Designing a minibinder against an AraC/XylS-type helix-turn-helix protein

The target is a protein from Balneolaceae that contains an AraC/XylS-type helix-turn-helix domain, a fold known for binding DNA. Its site combines helical surfaces with neighboring loops and offers both aromatic and polar groups. Every structure and outcome here is computed, and none is measured in an experiment.

The target sequence, which may be just one domain of the protein: MRQIDKYIQRLIDEYKKQLSKPNPKWPPDVQKALIGIHDHLFDQKLTVQWLLKNCYISNKNFSGKFKYYVGFGVKQYILTHRLQLSKKLLLKCENHRLSISEVGFEVGFSNYASFNRAFNKAFGSPPGKWLKGSGNEAASESE

The 63-residue starting binder: DFLAEMKIHILRGPPGAPLVGKEAKEFAEFAKKYAKEIESAKTIKELNKLLQKLFKEFLKSRQ

The predicted pose of the binder on its target:
Amino acid sequence: MRQIDKYIQRLIDEYKKQLSKPNPKWPPDVQKALIGIHDHLFDQKLTVQWLLKNCYISNKNFSGKFKYYVGFGVKQYILTHRLQLSKKLLLKCENHRLSISEVGFEVGFSNYASFNRAFNKAFGSPPGKWLKGSGNEAASESE
Amino acid sequence: DFLAEMKIHILRGPPGAPLVGKEAKEFAEFAKKYAKEIESAKTIKELNKLLQKLFKEFLKSRQ
Repeated sequence: MRQIDKYIQRLIDEYKKQLSKPNPKWPPDVQKALIGIHDHLFDQKLTVQWLLKNCYISNKNFSGKFKYYVGFGVKQYILTHRLQLSKKLLLKCENHRLSISEVGFEVGFSNYASFNRAFNKAFGSPPGKWLKGSGNEAASESE
Repeated sequence: DFLAEMKIHILRGPPGAPLVGKEAKEFAEFAKKYAKEIESAKTIKELNKLLQKLFKEFLKSRQ
């Protein structure tokens, strides 16, 4: 395993530790779905259909139910978390020569085009352009 | 009630929003600018529509 792979896994683990537990007042299937999403958040296999099967959810309008209680749809929830971690990977791994497409794969996208489109839709620019702009702002960043 | 609970969670970095850490805190600070609108929501659907609008604006404001 490459040293960068261990570093990426650490960043993933740190991100996942910050994830909130489900609200105990939510219906059991919504709580179970959130846990299932969090457990597999950055795995490429996690799709809405995979989640429903893995959690034994047969309600065909489950995405609407999830959105009602959580405030965000299942697909939106997954994609946004993936994109948030991708920003951290882009910034933290810039000097490790991790390509834009490799970042997309690490957060669960199956191809670069999908990652690029989703990132642009969420943040208003493609990941490469975003990284160059953030590099200027991040240069004065401190702990 | 659940509506009131959701309003509190939005303003404090709600657990349902797909953000963590610093970004969740920043969104909560951003959302405070709209506290009157958030408090005035009468239904979960109204609150969720507002939440979606604020969230999209927040994500794009980072550019």

The binder meets the site with its first helix, the loop that follows, and its third helix. The loop and third helix both touch the target's Phe72. Each step is compared with the parent sequence, the best design up to that point.

Step 1 makes the loop mutation G16H, and the design is predicted to bind more tightly. Glycine only grazes the target's Val70, Phe72 and Tyr77. Histidine lies against the target's Trp26 and hydrogen-bonds to the backbone of its Lys21, while binder Pro15 gains a backbone hydrogen bond to target Ser20. A ring that is both flat and polar probably suits this mix of aromatic surface and exposed backbone. G16H is carried forward.

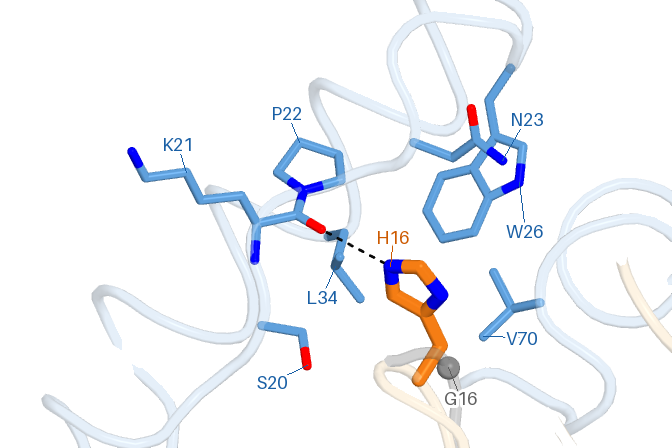
G16H near target Lys21 and Trp26, with the old side chain in gray, the new one in orange and target residues in blue. Only one of the repeated predictions is pictured each time, with dashes for its possible hydrogen bonds; the discussion ignores those that don't recur across predictions.

Step 2, L51V in the third helix, ranks about the same. Leucine touches the target's Gly71 and Phe72, whereas the shorter valine reaches only Phe72. Keeping a nonpolar group against that ring may be enough. The parent sequence stays.

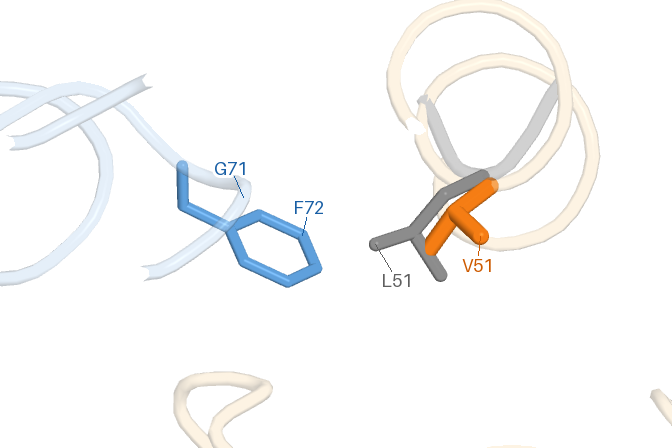
L51V beside target Gly71 and Phe72.

Step 3 combines E5Q and L19M, which are expected to reduce affinity greatly. In the first helix, Glu5 hydrogen-bonds to target Asn23, but the uncharged glutamine finds no lasting partner. In the loop, Leu19 rests on target Gln84, while methionine only brushes Gln84 and His81. Either loss could be responsible, and both mutations are dropped.

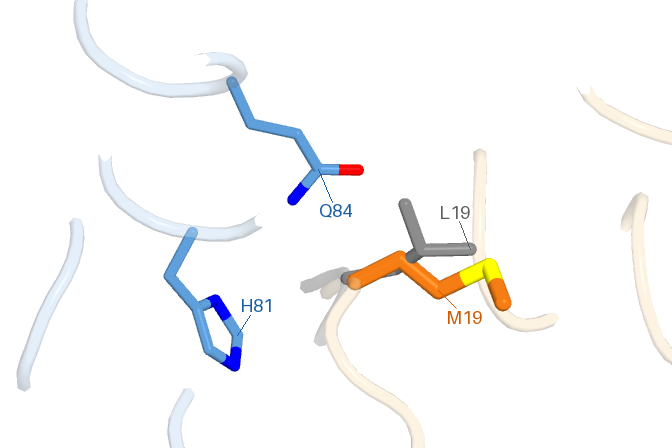
L19M with target His81 and Gln84.

In step 4, F2L together with R62Q ranks better. The binder's Phe2 touches the target's Tyr68 and Tyr69, and leucine keeps only Tyr69. At the binder's far end, Arg62 has no stable contact, and glutamine just reaches target Lys87. Removing a positive charge near a lysine might help, but the contacts do not clearly explain the gain or say which mutation supplies it. Both join the parent sequence.

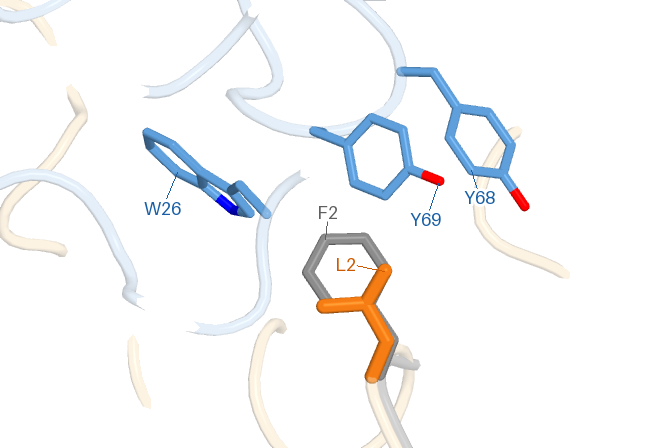
F2L near target Trp26, Tyr68 and Tyr69.

Step 5 pairs the loop mutations A17V and V20T, and the result is predicted to bind more weakly. Valine at 17 touches target Phe72 as alanine does. Threonine at 20 keeps the target's Tyr15 and Gln18 and adds its Leu19, but binder Pro15 loses its bond to target Ser20. Extra bulk at 17 or a hydroxyl in a formerly nonpolar spot could be the cost. Neither is kept.

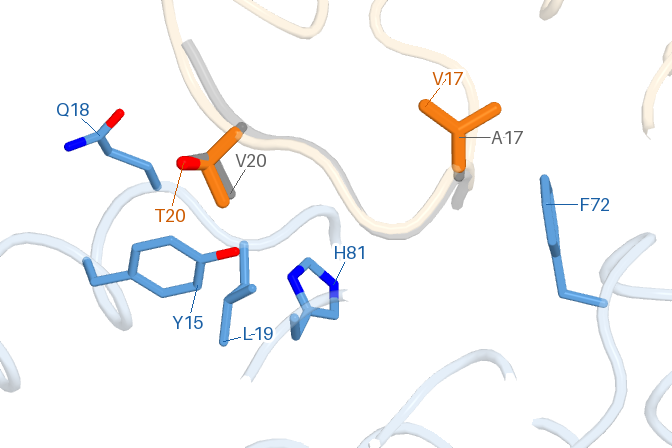
A17V and V20T among target Tyr15, Gln18, Leu19 and Phe72.

Step 6, H16F with P18S, is strongly disfavored by the calculation. The variant has no reliable placement on the target, so its contacts cannot be read. In the parent sequence, His16 lies against the target's Pro22 and Trp26, and Pro18 nestles among its Phe72, Tyr77, Thr80 and His81. Phenylalanine lacks histidine's polar atoms, and serine lacks proline's rigid, nonpolar ring. Either could matter, and the pair is discarded.

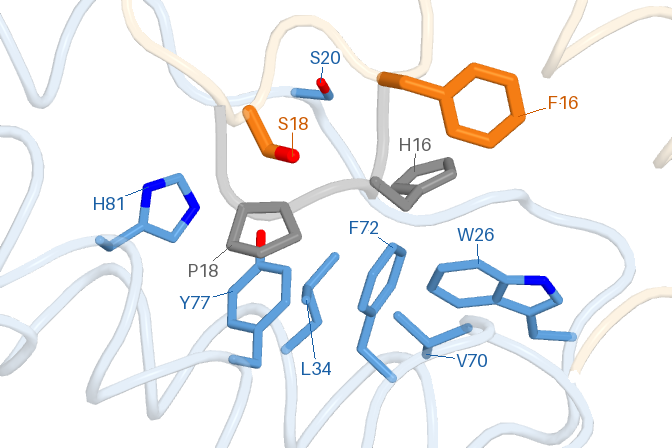
H16F and P18S laid onto the parent's pose, near target Trp26, Phe72, Tyr77 and His81.

Step 7 introduces H9N and A24K, which are expected to enhance affinity. Binder position 9 makes no persistent target contact with either residue. Ala24, in the second helix, makes none either, but the long lysine reaches target Ser20 and hydrogen-bonds to it. That bond is a plausible explanation, although an indirect effect of H9N cannot be excluded. Both are carried forward.

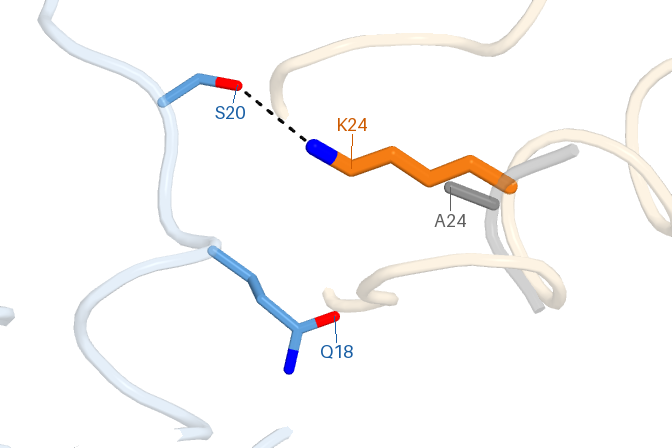
A24K with target Gln18 and Ser20.

With A17W and P18N, step 8 ranks far worse. The binder's Ala17 and Pro18 both sit against target Phe72 in the parent sequence, and the variant yields no trustworthy pose. Tryptophan may be too large here, and asparagine may hold the loop's shape less well than proline. The two effects cannot be separated, and neither mutation is retained.

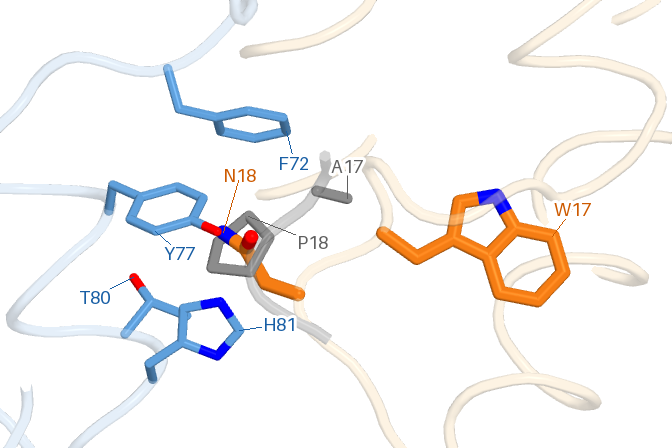
A17W and P18N laid onto the parent's pose, near target Phe72, Tyr77, Thr80 and His81.

Step 9 tries D1E and K45R, with essentially no change in rank. Binder residue 1 has no steady partner in either form, and arginine at 45 lies along target Tyr68 as lysine does. Both swaps preserve charge and contacts, and the parent sequence stands.

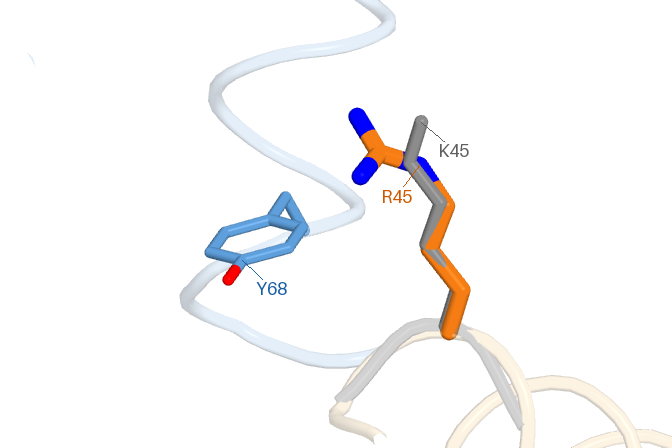
K45R against target Tyr68.

Step 10, F55Y plus K60S in the third helix, is inferior by the score. Tyrosine keeps phenylalanine's contacts with target Phe72 and Thr80, while serine gives up lysine's faint touch on target Lys121, Ala122 and Phe123. In the binder's loop, Pro18 loses target Tyr77 and Leu19 loses target Gln84. The added hydroxyl may disturb how the loop sits, though it is not tested alone. Both mutations are set aside.

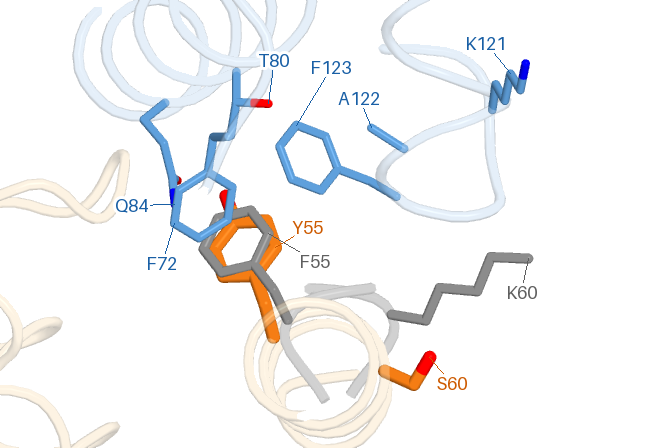
F55Y and K60S with target Phe72, Thr80, Lys121 and Phe123.

In step 11, A17L alone is predicted to bind more weakly. Leucine still touches target Phe72, but the third helix's contacts shift: binder Leu51 loses target Gly71, and binder Gln52 gains Phe72. Valine and tryptophan at 17 also appear in poorer designs, which suggests little room beyond a methyl group. Alanine stays.

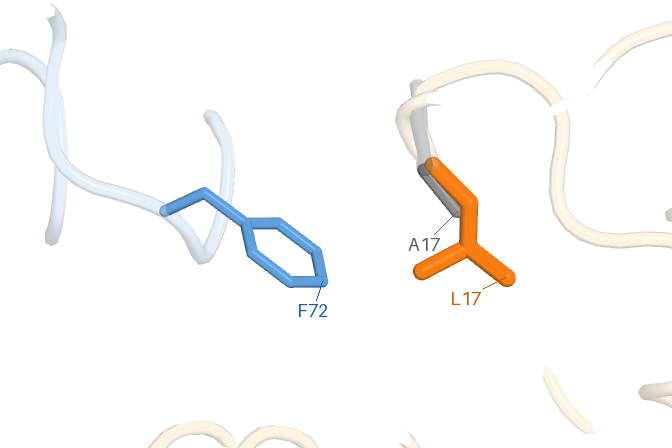
A17L against target Phe72.

Step 12 shortens a third-helix side chain with Q52N and ranks level with the parent sequence. Both amides hydrogen-bond to the target's Gln76 and Gly71 backbone, and asparagine trades a contact with its Lys67 for one with Phe72. The amide seems to matter more than its reach. Gln52 remains.

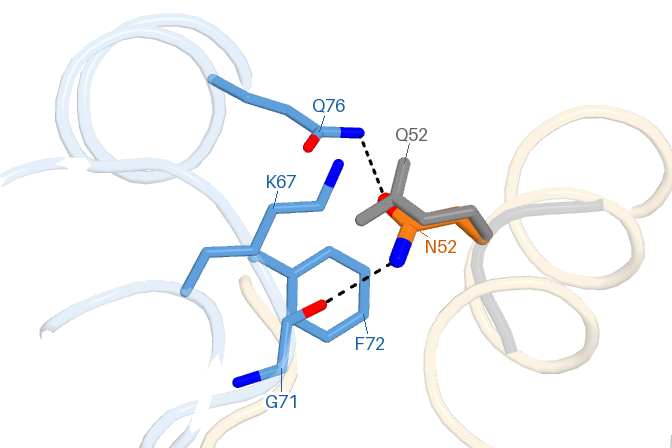
Q52N among target Lys67, Gly71, Phe72 and Gln76.

For step 13, E23D in the second helix, the calculation shows no real preference. Either carboxylate hydrogen-bonds to target Gln84, which probably explains the tie. The mutation is not adopted.

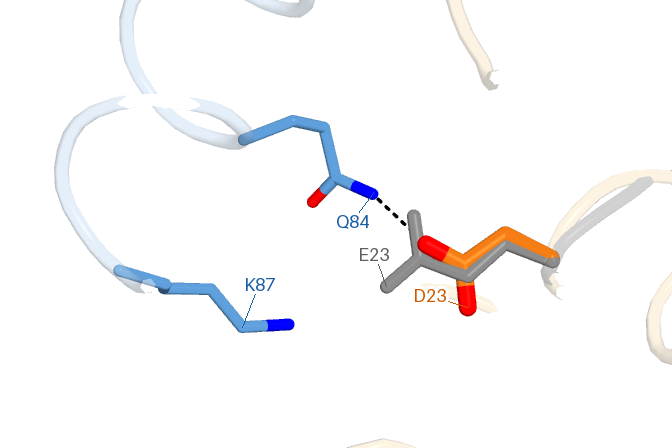
E23D near target Gln84 and Lys87.

Step 14 makes E5D and H16G, and the design ranks worse. Aspartate preserves glutamate's hydrogen bond to target Asn23 and salt bridge to target Lys25. Glycine, however, loses the bond to the target's Lys21 backbone and only skims its Trp26. The binder's Pro15 and Gly21 also lose their backbone bonds to the target. Together with step 1, this points to the missing histidine as the likelier cause. The parent sequence is unchanged.

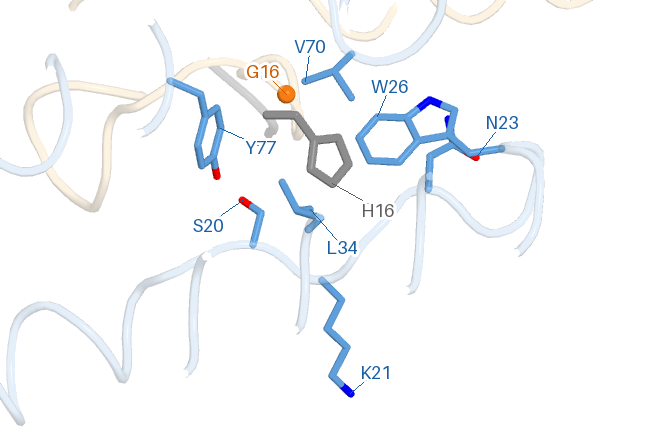
H16G near target Ser20, Lys21 and Trp26.

Step 15, L59K with K60A, leaves predicted affinity about where it is. Leu59 rests on the target's Ala122 and Phe123, whereas lysine only grazes its Gln84, and alanine at 60 has no lasting contact. Binder Gln63 now touches target Phe123 and bonds to the Ala122 backbone, perhaps compensating. Neither mutation is taken up.

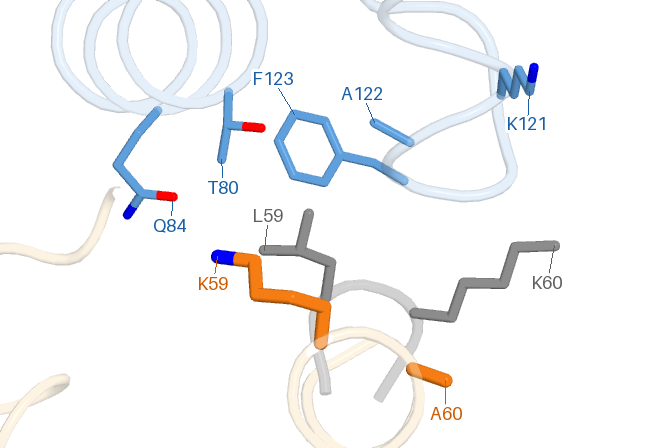
L59K and K60A with target Gln84, Lys121, Ala122 and Phe123.

In step 16, L59F is neither favored nor disfavored. The ring keeps target Phe123 and exchanges Ala122 for Thr80. Binder Gln63 again engages the target, while binder Lys24 loses its bond to target Ser20. This end of the third helix appears tolerant of quite different side chains, and Leu59 stays.

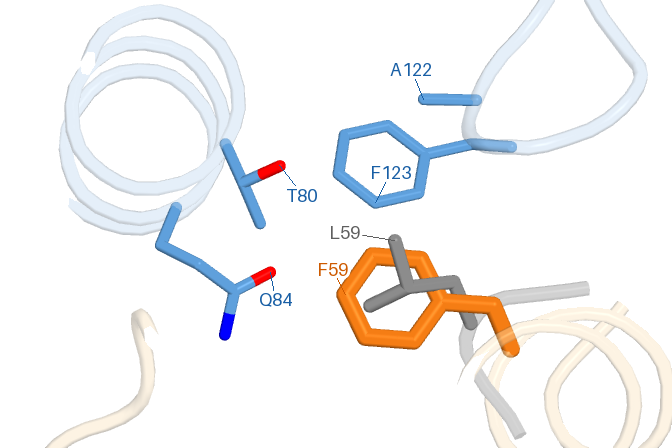
L59F near target Thr80, Ala122 and Phe123.

Step 17 makes L19H, which is predicted to bind far more weakly. Leucine lies against target Gln84, but with histidine no dependable pose emerges. This mutation stands alone, so position 19 is clearly sensitive in the model. Given the methionine variant in step 3, leucine's branched shape may matter as well as its nonpolar character. The mutation is rejected.

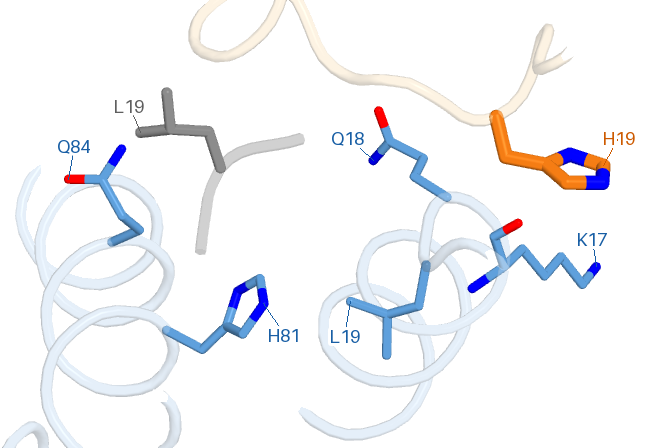
L19H laid onto the parent's pose, near target Gln18, His81 and Gln84.

Step 18 combines H16R with L19H and is also far inferior by the score. The parent's contacts from His16 to target Lys21 and Trp26, and from Leu19 to target Gln84, give way to an uncertain pose. L19H does this by itself, so little can be concluded about arginine at 16. Neither is kept.

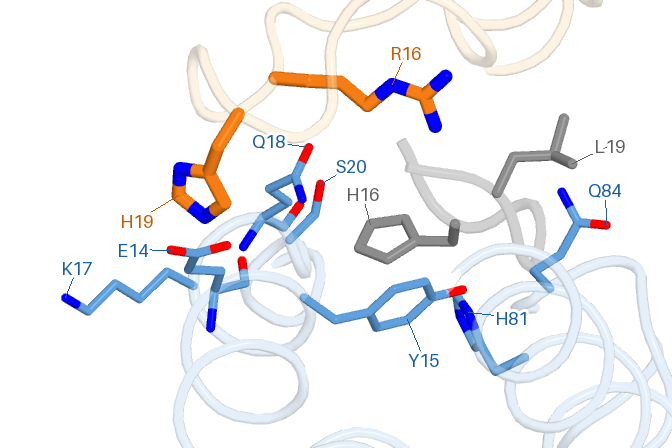
H16R and L19H laid onto the parent's pose, near target Tyr15, Gln18, Ser20 and Gln84.

The best design overall comes from step 7 and carries F2L, H9N, G16H, A24K and R62Q. It ranks far better than the starting binder, and its interface is predicted with confidence.

Its sequence: DLLAEMKINILRGPPHAPLVGKEKKEFAEFAKKYAKEIESAKTIKELNKLLQKLFKEFLKSQQ

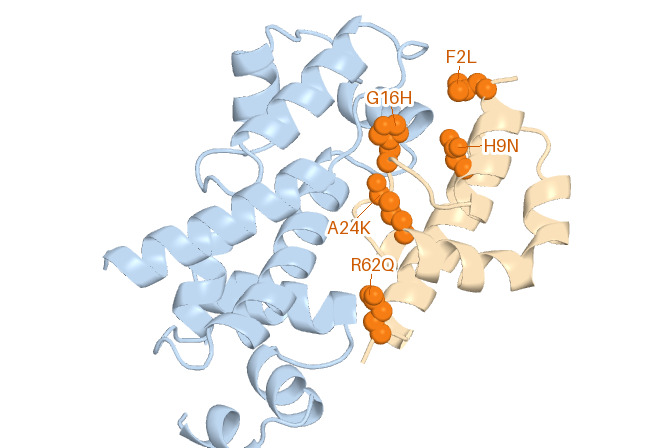
The final complex, with the target in pale blue, the binder in pale orange and side chains that differ from the start as orange spheres.

For this target, the predictions are most selective about the binder's loop. They favor histidine at 16 for the target's Trp26 and Lys21 backbone, a small alanine at 17 against its Phe72, and leucine at 19 against its Gln84. Pro18 and Val20 also look worth keeping, though they are only changed alongside other residues. The calculation disfavors glycine at 16, bulk at 17 and histidine at 19.

In the third helix, the favored designs cover target Phe72 with an aliphatic side chain at 51 and phenylalanine at 55, and offer an amide at 52 to target Gly71 and Gln76. Tyrosine at 55 calls for caution. The binder's Ile44 and Asn48 meet target Tyr68, but neither is varied.

Around the edges, the favored designs have an acid at 5 for target Asn23 and Lys25, an acid at 23 for target Gln84, and lysine at 24 for target Ser20. Leu2, Asn9 and Gln62 belong to favored pairs without individual credit, while binder positions 1, 45, 59 and 60 appear to leave some freedom.